The starting design was a 118-residue nanobody set against a mostly helical face of an IrrE N-terminal-like domain-containing protein from Alphaproteobacteria.

Target: MEFHIRMAVFSLDKSAFIAHTPSMDLFDPIPSRASKANISAFAEQVSVGIGLTRGAMLEPVVARMGGKIVYKTPQRMDGKLPESIVVRSGNDFTIFLPSITSLVRDRFTIAHELGHLFIHYPMVAKQYPGAAMRATRWVDPSNADLQRTEWEANWFAASFLMREKDFRAAYAQTSDIKQLASMFVVSEQSASIRAESLGLQ

Starting design: QVQLVESGGGLVQPGGSLRLSCAASGFSDDLAALTWVRQAPGKGPEWIAVIFGFNPLNRTDSTKGRFTISRDNAKNTLYLQMTSLKPEDTALYYCAKIKSPDGSLDYRGPGTQVTVSS

Residues are numbered sequentially along each chain, not by an antibody scheme. The binder's CDR2 lay across target V46, G49, I50 and F118. CDR1 met target F42 and Q45, while CDR3 and framework W47 reached target V48. All structures and outcomes here were computed, and none was confirmed by experiment.

## Mutant 1: I98T

Binder I98, in CDR3, rested against target Q45 and V48. The predicted interaction with the target suffered under I98T. No reliable pose emerged. Threonine is shorter and more polar, so it probably covered target V48 less well.

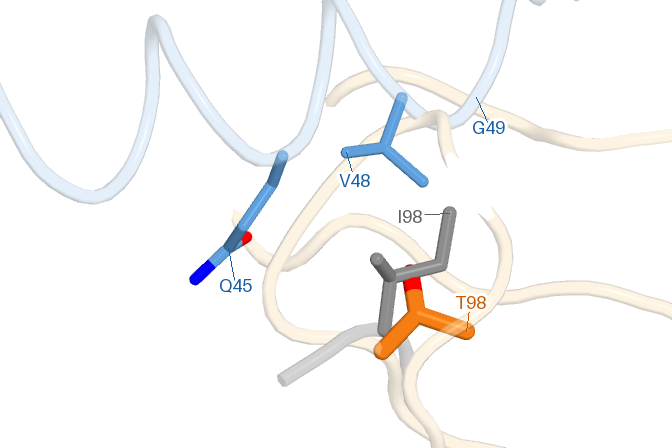
I98T laid onto the earlier design's pose, with the old side chain gray, the new one orange, and target Q45, V48 and G49 blue. Throughout, dashed lines are the polar contacts of just the one model drawn; the text goes by what most predictions agree on, which may be fewer bonds.

## Mutant 2: L31Y

Binder L31, in CDR1, leaned on target F42. With L31Y applied, binding was expected to go down. The complex could not be placed with confidence. A rigid, hydroxyl-tipped ring may have been too bulky for this nonpolar spot.

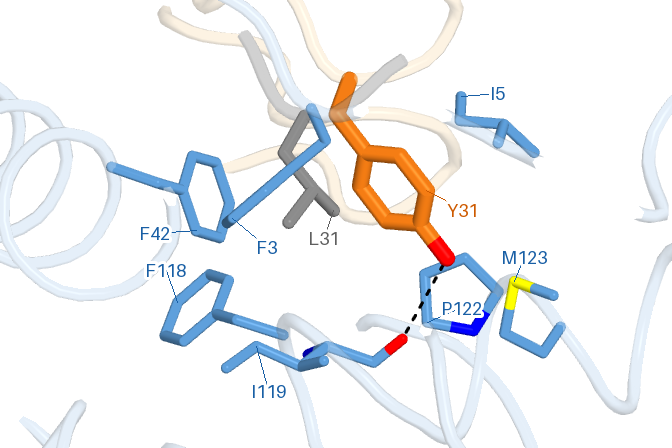
L31Y with target residues including F42, F118, I119 and P122.

## Mutant 3: R59S

Binder R59, in CDR2, hydrogen-bonded to the backbone of target G49. In predicted binding, R59S fell far short of the best design so far. Its pose was uncertain, but serine was probably too short to reach that backbone.

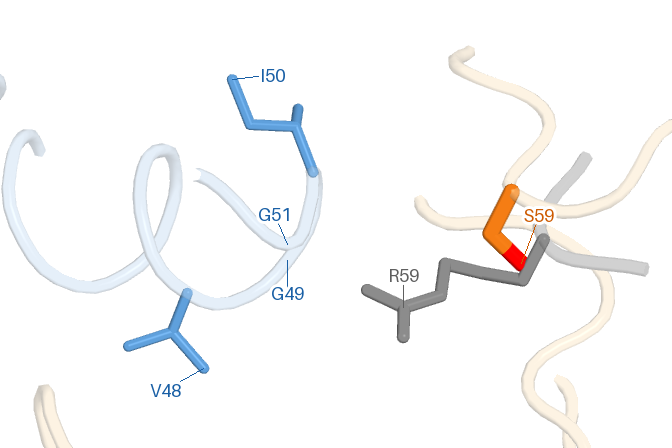
R59S with target V48, G49, I50 and G51.

## Mutant 4: N55A

Binder N55, in CDR2, sat against target G90, L117 and F118. The model estimated that N55A greatly boosted binding, and the mutation was carried forward. Alanine kept the same neighbours, and binder F52 gained contact with target M65. Removing a polar amide from this largely hydrophobic patch likely let the loop settle closer.

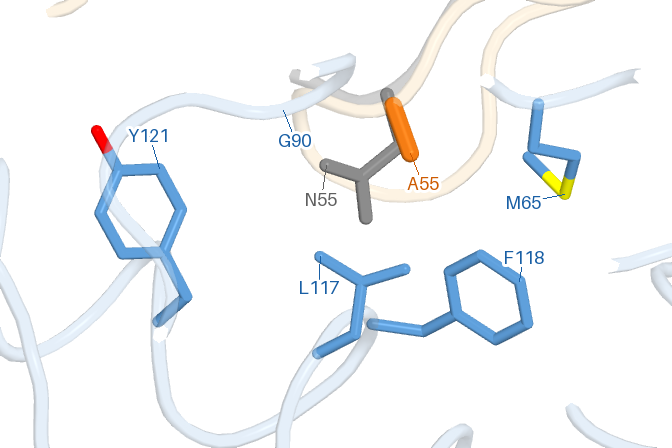
N55A with target M65, G90, L117, F118 and Y121.

## Mutant 5: K99E

Binder K99, in CDR3, only grazed target Q45. The affinity of K99E was estimated to be far lower than that of the best design so far. Glutamate made no steady target contact, and binder R59 no longer sat near the like-charged target R64. Neither change readily explained so large a loss.

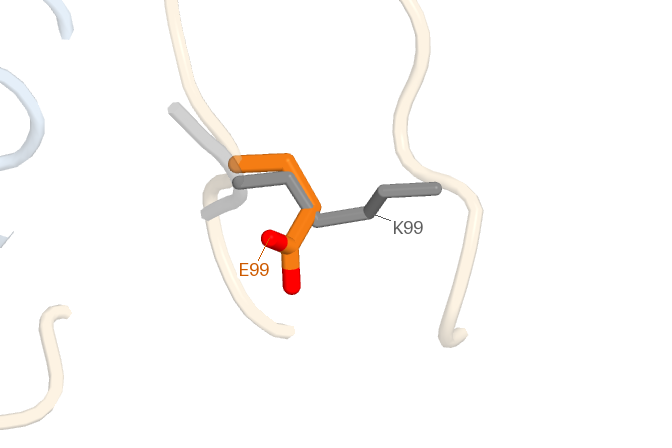
K99E, with no target residue close enough to draw.

## Mutant 6: S104G

Binder S104, in CDR3, had no lasting contact with the target. The modelled interaction benefited from S104G, which was kept alongside N55A. Glycine also stayed clear of the target, but binder S100 picked up target E44 and Q45. Extra backbone freedom may have helped the loop lie against that helix.

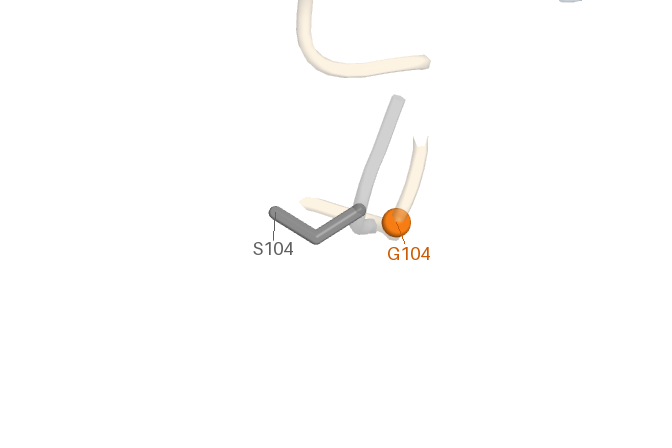
S104G, with no target residue within drawing range.

## Mutant 7: F52W+G53Y+F54S

In the binder's CDR2, F52 lay on target V46, G49, I50, M65 and F118. Binder G53 brushed target F42, F118 and P122, and binder F54 covered target Y121, P122 and A125. With F52W+G53Y+F54S applied, binding was predicted to drop.

The pose shifted. The tryptophan traded target M65 for F42 and hydrogen-bonded to target Q45, the tyrosine reached target P122 and K126, and the serine made only glancing contacts. Binder A33 lost its backbone hydrogen bond to target Q45. The new contacts apparently did not repay the losses, though no single mutation could be blamed.

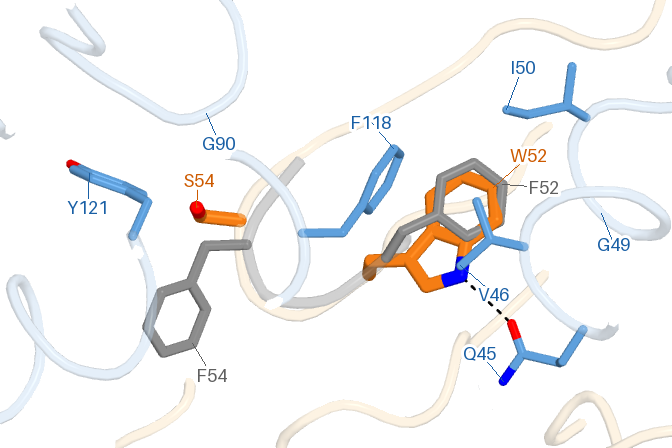
F52W and F54S with target Q45, V46, G49, I50, G90, F118 and Y121.

## Mutant 8: A32T

Binder A32, in CDR1, lightly touched target F42 and Q45. The computed binding of A32T paralleled that of the best design so far, and the mutant was set aside. Threonine touched the same residues just as lightly, suggesting room to spare.

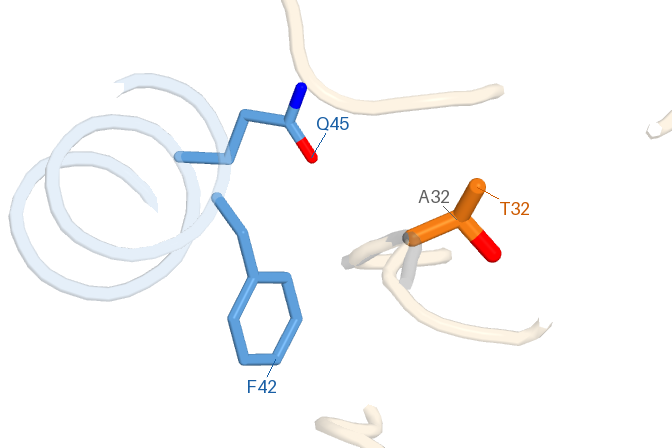
A32T with target F42 and Q45.

## Mutant 9: D30L

Binder D30, in CDR1, had no regular partner on the target. The model estimated that D30L left binding essentially unchanged, and it was not kept. Leucine did reach target P122, but this contact was perhaps too peripheral to matter.

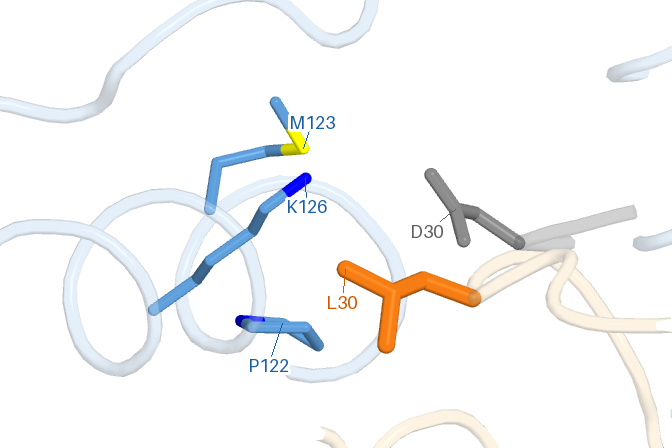
D30L with target P122, M123 and K126.

## Mutant 10: V50N+F52I+K97Y

In the binder's CDR2, V50 touched target G49, and F52 occupied the hydrophobic patch around target I50 and F118. Binder K97, in CDR3, skimmed target Q45. The estimated affinity of V50N+F52I+K97Y was far below that of the best design so far. No dependable pose was found. Losing an aromatic ring and adding polarity nearby may have spoiled the packing, but the three effects could not be separated.

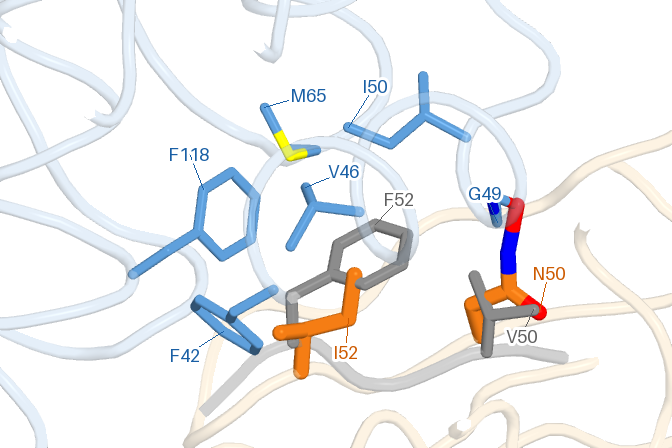
F52I and V50N with target F42, V46, G49, I50, M65 and F118.

## Mutant 11: S28D

Binder S28, in CDR1, made no persistent target contact. The predicted interaction was essentially unaffected by S28D, which was not retained. Aspartate found no partner either, so its charge probably faced solvent.

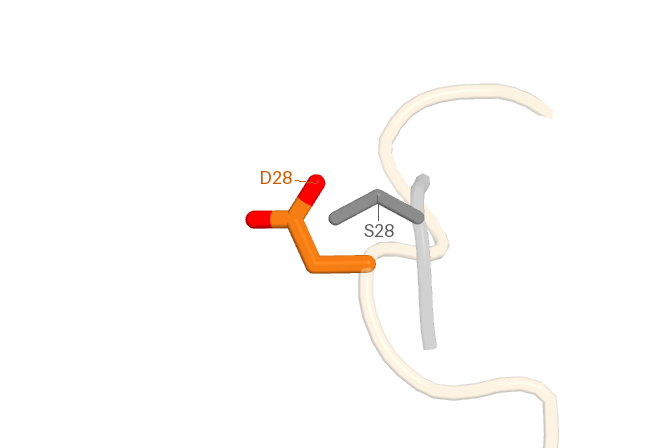
S28D, with no target residue near enough to show.

## Mutant 12: P56S

Binder P56, in CDR2, rested on the target loop at G90 and N91. With P56S applied, binding was expected to stay flat, and proline remained. Serine formed backbone and side-chain hydrogen bonds to target N91, while binder L57 lost target M65. The polar gain and the packing loss may have cancelled.

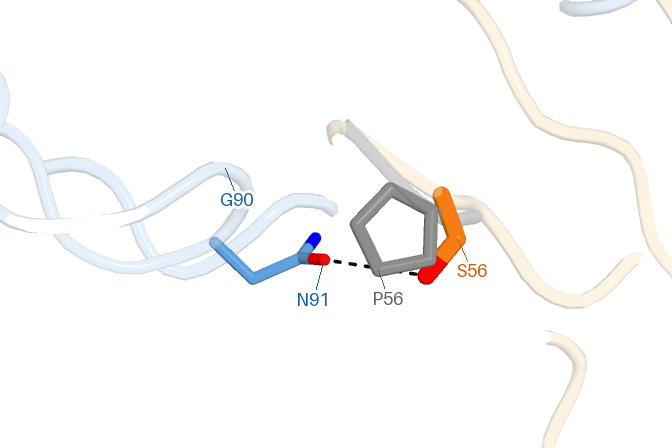
P56S with target G90 and N91.

## Mutant 13: D29F+A32T+P101S

In the binder's CDR1, D29 had no steady target contact and A32 grazed target F42 and Q45. Binder P101, in CDR3, leaned on target K165. In predicted binding, D29F+A32T+P101S outperformed the best design so far, and all three mutations were carried forward.

The phenylalanine found no steady partner, the threonine kept the same light contacts, and the serine only brushed target R163 and K165. Elsewhere, binder L31 gained target N38 and binder W47 gained target G49, while binder S100 lost target Q45. The benefit may have come from a subtle reseating. A32T alone had made little difference, and neither of the other mutations was isolated.

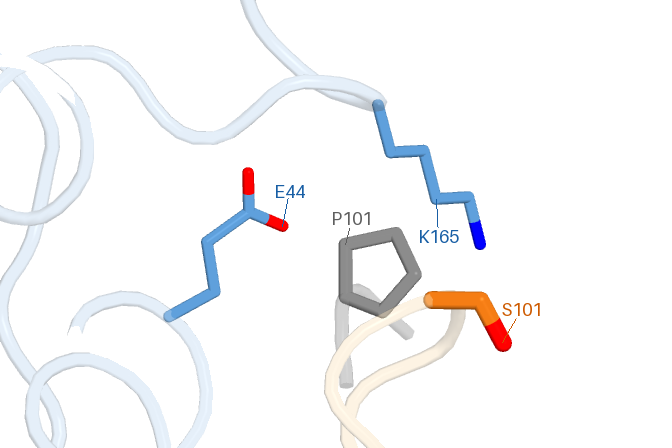
P101S with target E44 and K165.

## Mutant 14: A55M

Binder A55 was tucked against target G90, L117 and F118. The model estimated that A55M sharply diminished binding. Methionine kept those neighbours, but binder F52 lost target M65, and binder L31 lost target N38 and I39. Since asparagine had also fared worse than alanine, small size seemed to matter more than hydrophobicity alone, with longer side chains perhaps propping the interface open.

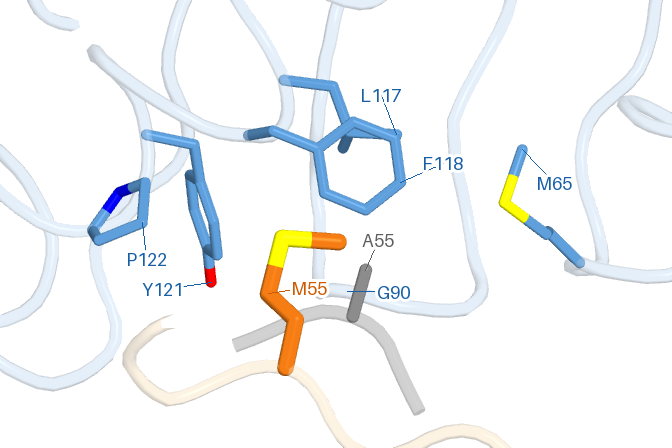
A55M with target M65, G90, L117, F118, Y121 and P122.

## Mutant 15: F52W

Binder F52 still nestled among target V46, G49, I50, M65 and F118. The affinity of F52W alone was estimated to be much lower than that of the best design so far. The mutant had no trustworthy pose. The larger indole probably overfilled the site, having been accommodated in mutant 7 only with altered neighbours and a shifted pose.

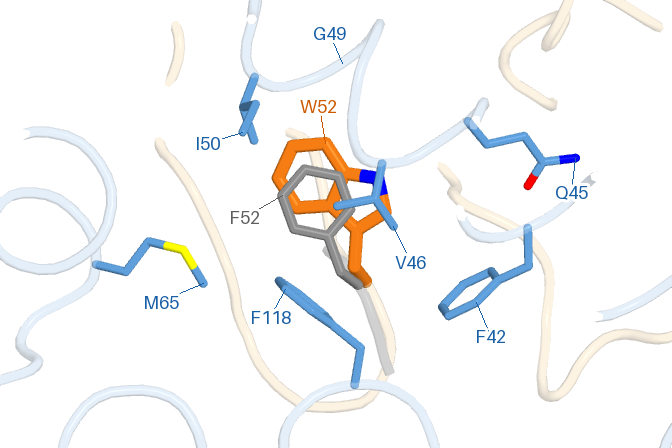
F52W with target F42, Q45, V46, G49, I50, M65 and F118.

## The design and its interface

The best design overall was mutant 13, which carried D29F+A32T+N55A+P101S+S104G relative to the start. It was predicted to bind far better than the starting design, with a confidently modelled interface.

Final design: QVQLVESGGGLVQPGGSLRLSCAASGFSFDLTALTWVRQAPGKGPEWIAVIFGFAPLNRTDSTKGRFTISRDNAKNTLYLQMTSLKPEDTALYYCAKIKSSDGGLDYRGPGTQVTVSS

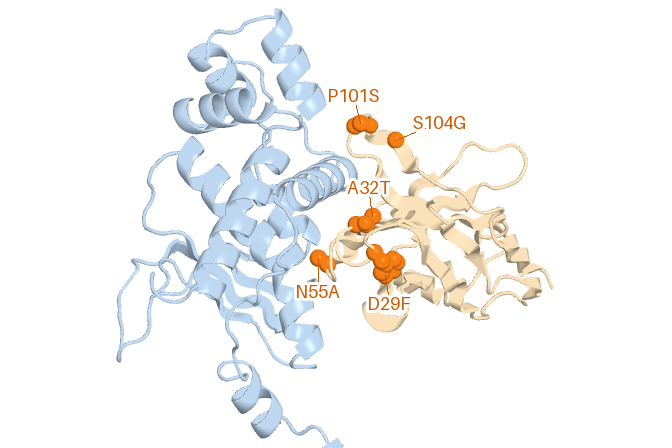
The whole final complex, with the target pale blue, the binder pale orange, and side chains that differ from the start as orange spheres.

The predictions favored a closely fitted, largely hydrophobic CDR2. That meant phenylalanine at binder position 52 for the patch around target I50, M65 and F118, and a small alanine at binder position 55 against target L117 and F118. Binder F54 and L57 extended this nonpolar surface, though neither was varied alone.

Around that core, the predictions preferred aliphatic side chains at binder L31, facing target F42, and binder I98, facing target V48. They also favored the long binder R59, which reached the backbone of target G49, and a flexible glycine at binder position 104. The backbone hydrogen bond from binder A33 to target Q45 remained in the final design.

The changes to avoid, by these predictions, were added bulk at binder positions 31, 52 and 55, short polar replacements at 59 and 98, and charge reversal at 99.